Student: What surface does this 63-residue minibinder cover on its target, a Ppx/GppA phosphatase domain-containing protein?

Target: MTSPTVALHIGSEQTEITVRQENGDVTQLRLTLGSQLTSLGYFRHSPPTPDEMENAIMAVEDEIMRVRHDIPTNAKLTSADNDIRALARLAGVAENEQMPLSVEAVERTFDRLALVINGHPASFEGIPDGNDFAATLLILREFMHHLQFGEVVVKGAKFVL

Starting binder: MRRIKLTEEERRLLEEMRKFRFFPYIGSLAILIAENPGEIAEGISEEELRWLLESFRKFLRSR

Predicted complex (target, then binder):
């Protein structure tokens, strides 16, 4: 029996979570979160204001907690998302077939976004401009934090499960 | 772990910061201060901390 696997896809209009249990059973969960859905729904400014981010965090947390009990805590987290692969590269992960991105690296990147939200230029912090990036980073960080995933391994789409 | 001496006002600001969702991401290091008054967790410079506290003061005033 292999450990359960969770594949995360943060799309523009929805977030899909695919769970493969130890016995091979596969289920899909859908969250009303997405890079465009969340950014357009909560961010009126570029970069977002602190109040806008506060409200977005609450909404993302609520959605994740809605499905928390459907996600195995001992699972391996994977993704095929190009945006998450780009985040792994930004964090210094060498380009490879499998690219592990730690929750600590995600949190450090979110800390840099928070400085931009509070007035630092994005170029000083070495992160992409753009509210879609901010939304994707927020969703990934909240997912990993609240579900206690220490890393996400970026793989090709054929290998995430 | 490096230690930074905080004024009483700064300590109160860090505790107030914990009541919000956004600022604890920046101030997650501040949570570790509660174990020893006047300490700050590794991972943020004294300059960054002072800047964060001023940003939080501005945030509170704007509400």
């Amino acid at each position: 029996m292999t450990s359960p696997t969770v594949a995360l896809h943060i799309g523009s209009e929805q977030t899909e979570i695919t769970v493969r249990q130890e016995n091979g059973d596969v289920t899909q969960l859908r969250l009303t979160l997405g890079s465009q859905l969340t950014s357009l729904g909560y961010f009126r400014h570029s970069p977002p204001t602190p109040d806008e981010m506060e409200n977005a965090i609450m909404a993302v947390e609520d959605e994740i907690m809605r499905v928390r009990h459907d996600i195995p805590t001992n699972a391996k987290l994977t993704s095929a998302d190009n945006d998450i692969r780009a985040l792994a590269r930004l964090a210094g992960v060498a380009e490879n077939e499998q690219m592990p991105l730690s929750v600590e690296a995600v949190e450090r990147t979110f800390d840099r976004l928070a400085l931009v939200i509070n007035g630092h230029p994005a170029s000083f912090e070495g992160i992409p401009d753009g509210n879609d990036f901010a939304a994707t980073l927020l969703i990934l960080r909240e997912f990993m934090h609240h579900l206690q995933f220490g890393e996400v391994v970026v793989k090709g789409a054929k290998f995430v499960l | 772990m490096r230690r930074i001496k905080l004024t009483e006002e700064e300590r109160r600001l860090l505790e107030e910061m914990r009541k919000f969702r956004f600022f604890p991401y920046i101030g997650s290091l501040a949570i570790l201060i509660a174990e020893n008054p006047g300490e700050i967790a590794e991972g943020i410079s004294e300059e960054e901390l002072r800047w964060l506290l001023e940003s939080f003061r501005k945030f509170l005033r704007s509400r």

Tutor: A mostly helical patch, where the target's nonpolar P50, M53, I57, A114 and I117 lie alongside acidic D51, E54 and E61. The binder meets it mainly through a loop and its third helix. All structures and binding outcomes here are computed, not measured. Each round makes swaps in the template, the best design so far.

Student: Does P24R, I26L, E42R and G43K give a binder at least as good as the start?

Tutor: Yes, it is predicted to match it, and the template stays. Of these loop positions, only 26 reaches the target: isoleucine grazes the target's D111, A114 and N118, while leucine rests against the last two. The new positive charges find no lasting partner.

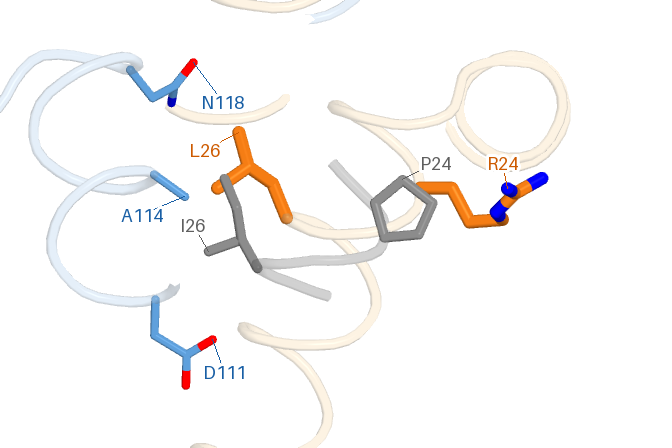
I26L and P24R with target D111, A114 and N118, showing old side chains in gray, new ones in orange and target residues in blue. Dashes in these pictures mark polar contacts in a single prediction; only those that persist from model to model count as bonds in the text.

Student: Is the R21Q and F23L variant stronger or weaker?

Tutor: Much weaker, by prediction. In the binder's loop, R21 forms a salt bridge with target E61, and F23 lies against target P50 and N118. The variant cannot be placed reliably; losing either the charge or the ring could matter.

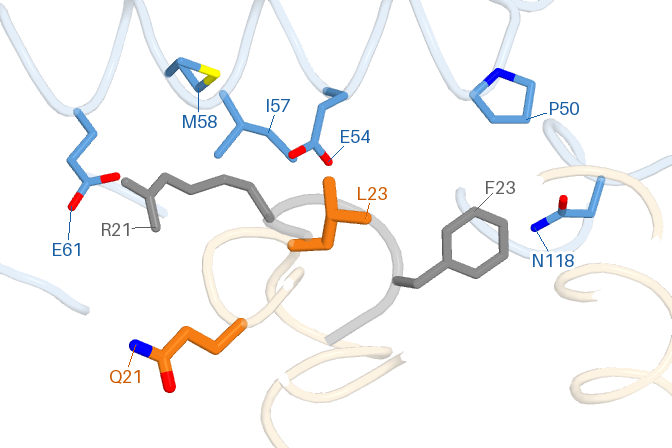
R21Q and F23L overlaid on the template's pose, with target P50, E61 and N118.

Student: Will R21K with F22I engage the target more strongly?

Tutor: No, less strongly in the model, with its position uncertain. Binder F22 nestles among target P50, M53, I57, A114 and I117. Isoleucine may fill that space poorly, or lysine may imitate arginine imperfectly despite keeping the charge.

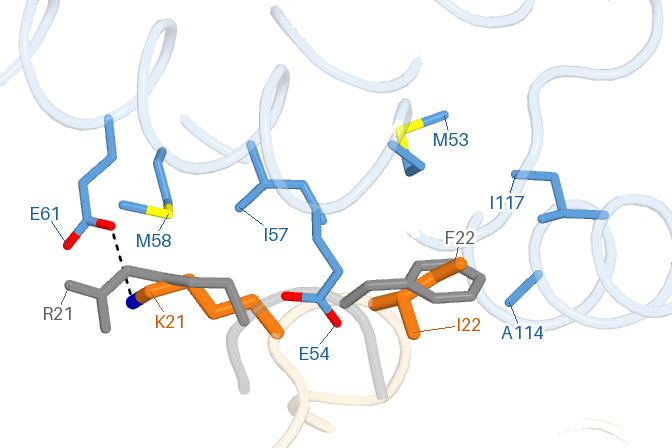
F22I and R21K with target M53, I57, E61 and I117.

Student: Which way do I26V and R63L shift affinity?

Tutor: Downward, the prediction says. Valine shortens a lightly touching loop residue, and leucine cannot keep the terminal R63's salt bridge to target D51. Without a dependable structure or separate swaps, the cause stays open.

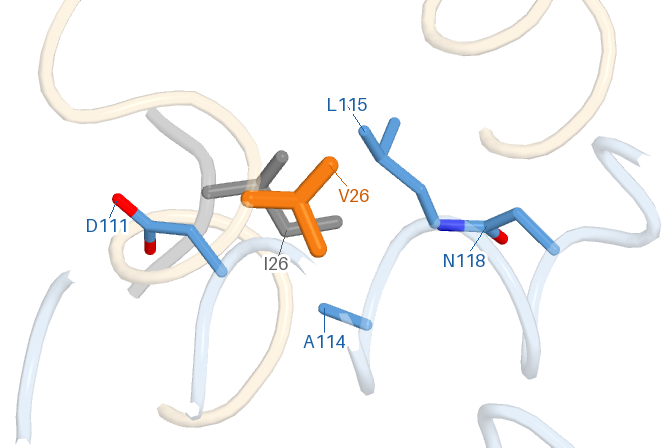
I26V with target D111, A114 and N118.

Student: Does combining Y25R, W51F, S55R and F59Y at least equal the template?

Tutor: Yes, it is predicted to surpass it by far, and becomes the template. In the loop, Y25 touches target I57 and F110 and hydrogen-bonds to target R141. R25 instead forms salt bridges with target E61 and E142, plausibly outweighing repulsion from R141. On helix 3, F51 keeps tryptophan's partners, target L115, N118 and H120, while R55 hydrogen-bonds to target N118's backbone and Y59 to target D51. Binder G27 also gains a backbone hydrogen bond to target D111. No single swap can claim the gain.

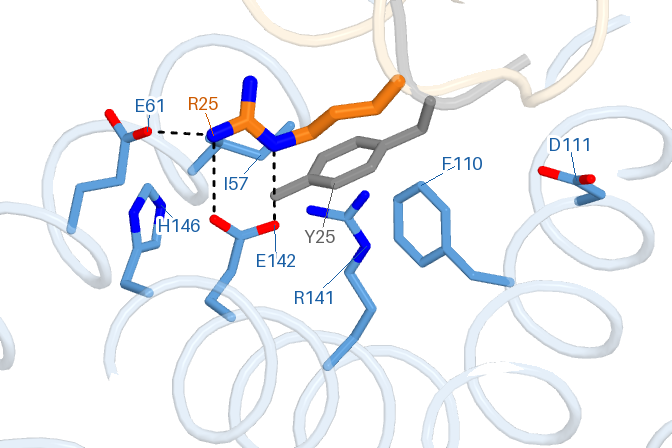
Y25R with target I57, E61, R141 and E142.

Student: Does F20E make a stronger binder or a weaker one?

Tutor: A far weaker one is predicted, with no clear placement. Loop residue F20 leans on target E54, so glutamate there probably sets acid against acid while removing a broad packing surface.

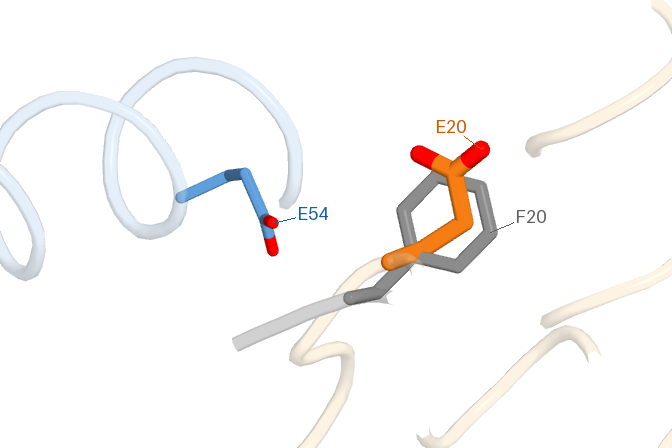
F20E overlaid on the template's pose, with target E54.

Student: Will reverting with Y59F tighten binding?

Tutor: Yes, modelled binding is stronger, and this is the new template. The helix 3 ring still sits against target P50 and D51, but loses its hydrogen bond to D51. Perhaps that bond does not repay the cost of stripping water from the hydroxyl.

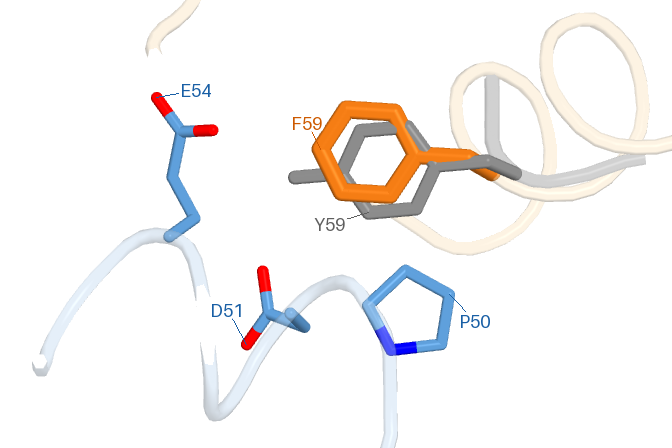
Y59F with target P50, D51 and E54.

Student: Where does affinity go with F22M, F23L, L52M and R55S?

Tutor: Sharply down in the prediction, leaving no trustworthy arrangement. Both loop rings that cover target P50 disappear, a plausible cause, though the two helix 3 swaps near target N118 may contribute.

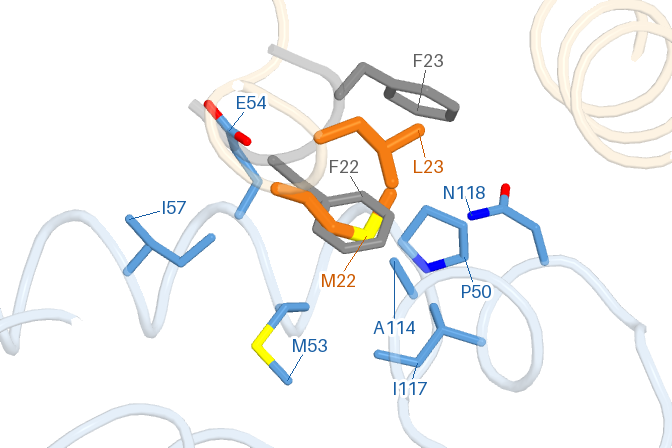
F22M and F23L with target P50, M53, I117 and N118.

Student: Can R21Y, F51T, L52S and R55D keep up with the template?

Tutor: No, predicted binding falls far short. Y21 keeps the backbone hydrogen bond to target E54 but loses the salt bridges to E54 and E61, and binder R25 loses E61 too. On helix 3, T51 gives up target N118 and S52 has no lasting contact. D55's new hydrogen bond to target H120 apparently cannot compensate.

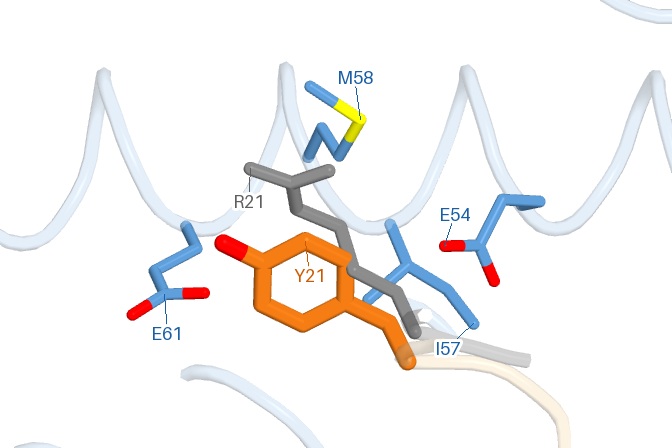
R21Y with target E54, I57, M58 and E61.

Student: Which describes F20E with K58R, stronger or weaker?

Tutor: Much weaker, as computed, and its placement is unresolved. K58 on helix 3 has no stable target contact, and F20E alone already does similar harm, so the acid beside target E54 is the likely cause.

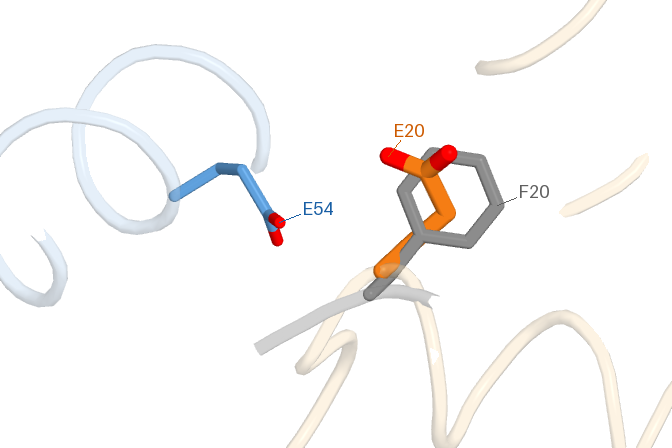
F20E superimposed on the template's pose, beside target E54.

Student: Will E48N and R55S strengthen the hold?

Tutor: No, it is expected to bind about as strongly, so the template stays. On helix 3, E48 only brushes target L115. S55 still touches target N118 without arginine's hydrogen bond, suggesting that bond is dispensable.

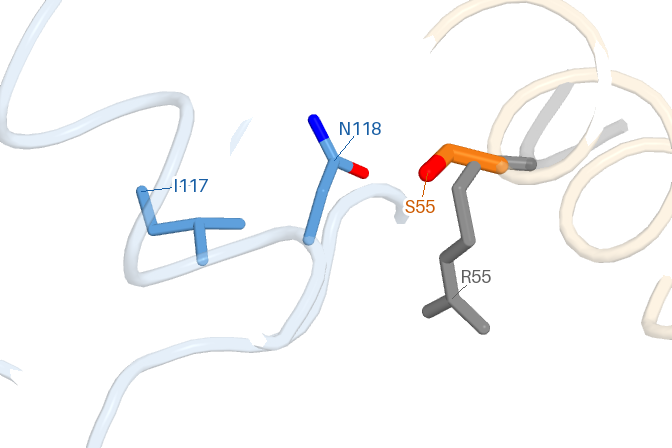
R55S with target I117 and N118.

Student: In which direction do R25F, F51D, R55N and F59A move affinity?

Tutor: Steeply downward, by prediction, with no reliable complex. Phenylalanine cannot form R25's salt bridges to target E61 and E142, and helix 3 loses the rings resting on target H120 and P50. Any of these losses could hurt.

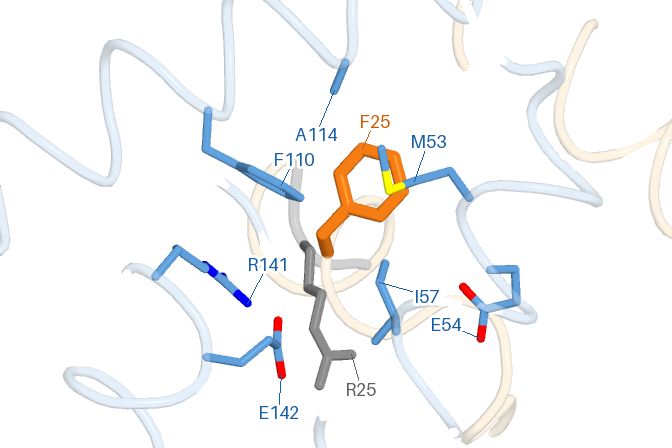
R25F with target I57, R141 and E142.

Student: Does L14I with R55S meet the template's standard?

Tutor: Yes, it is predicted to exceed it, and both swaps carry forward. Position 14, in helix 1, has no persistent target contact before or after. S55 stays against target N118, binder F51 regains target L115, and binder R21 loses its salt bridge to target E54. The same shifts accompany E48N with R55S, so contacts do not explain the gain.

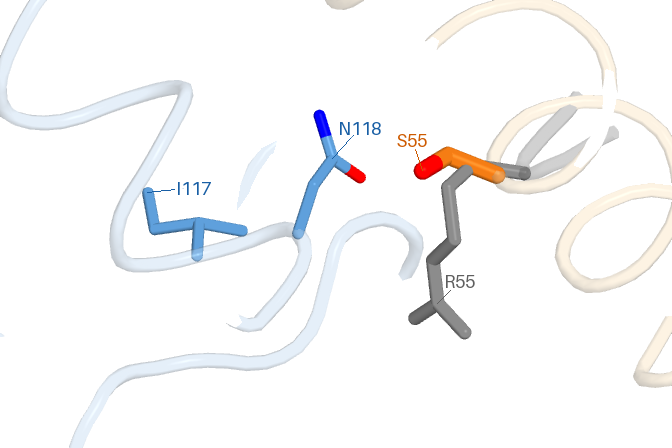
R55S beside target I117 and N118.

Student: Is the R21Y, F23L, G27D and F59R variant a stronger binder or a weaker one?

Tutor: Far weaker in the model, with no settled binding mode. It removes R21's charge and two rings that meet target P50. It also puts an acid where G27, in helix 2, bonds to target D111, possibly causing repulsion.

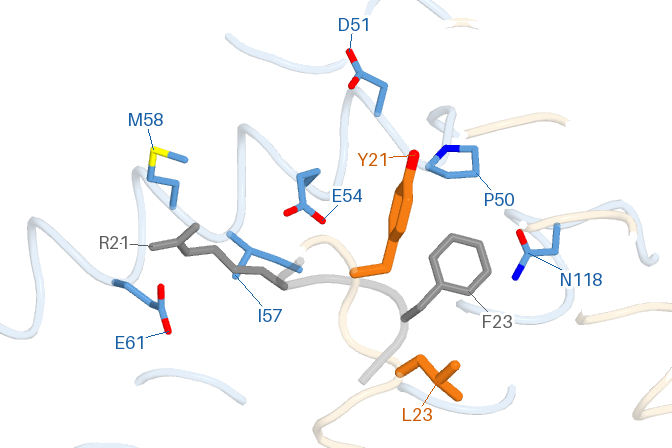
R21Y and F23L overlaid on the template's pose, with target P50, E61 and N118.

Student: Will F20W, R21S, F23N and F59Y improve engagement?

Tutor: No, predicted binding is much weaker, and the geometry is doubtful. Small polar residues at 21 and 23 probably sacrifice the bridge to target E61 and cover over target P50. Tyrosine at 59 is already disfavored; tryptophan's effect cannot be separated.

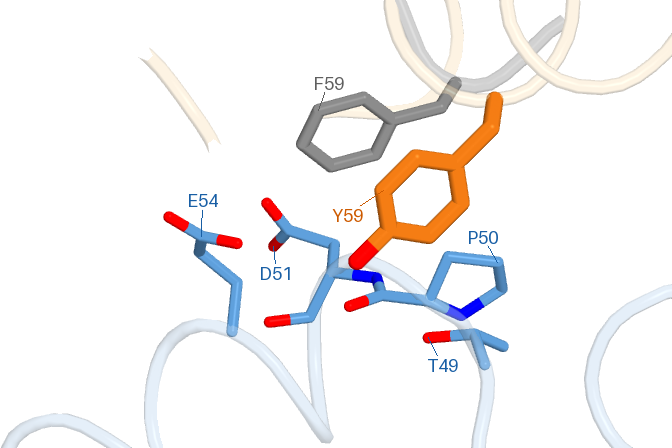
F59Y overlaid on the template's pose, with target P50, D51 and E54.

Student: Which way does R21G move affinity?

Tutor: Far downward, the model predicts, with no credible docking. R21 lies along target E54, I57 and M58 and pairs with target E61. Glycine removes that whole side chain and may also loosen the loop.

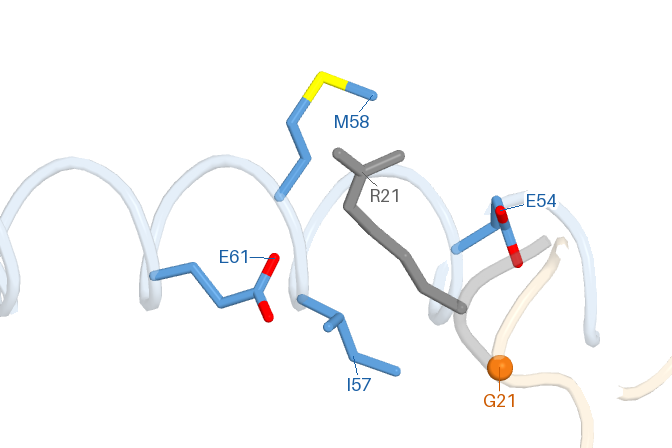
R21G overlaid on the template's pose, with target E54, I57, M58 and E61.

Student: Which design comes out best overall?

Tutor: The one carrying L14I, Y25R and W51F, predicted to bind far better than the start.

Final binder: MRRIKLTEEERRLIEEMRKFRFFPRIGSLAILIAENPGEIAEGISEEELRFLLESFRKFLRSR

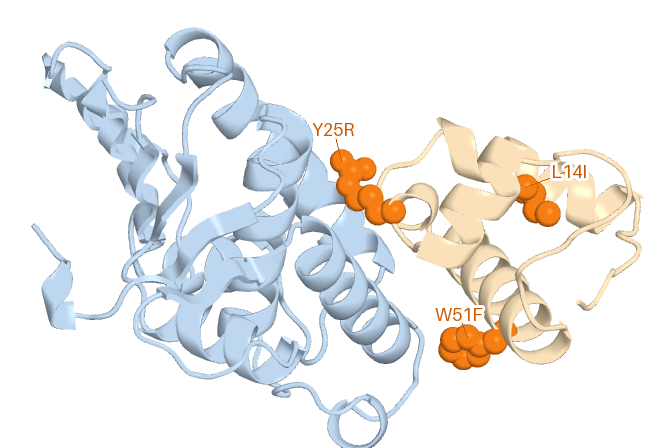
The final complex, with the target pale blue, the binder pale orange, and the L14I, Y25R and W51F side chains as orange spheres.

Student: What does this target want from a binder?

Tutor: The predictions favor a loop mixing aromatic rings with positive charge. Binder F20 rests on target E54, F22 and F23 cover the nonpolar patch, and R21 and R25 reach target E61, with R25 also pairing with E142. Binder G27 and R63 add bonds to target D111 and D51, respectively. On helix 3, they favor phenylalanine at 51 and 59, while serine suffices at 55.

Single swaps argue against glutamate at binder position 20, glycine at 21 and tyrosine at 59. Grouped swaps suggest, less directly, avoiding nonaromatic replacements for the rings and neutral replacements for the two loop arginines at 21 and 25.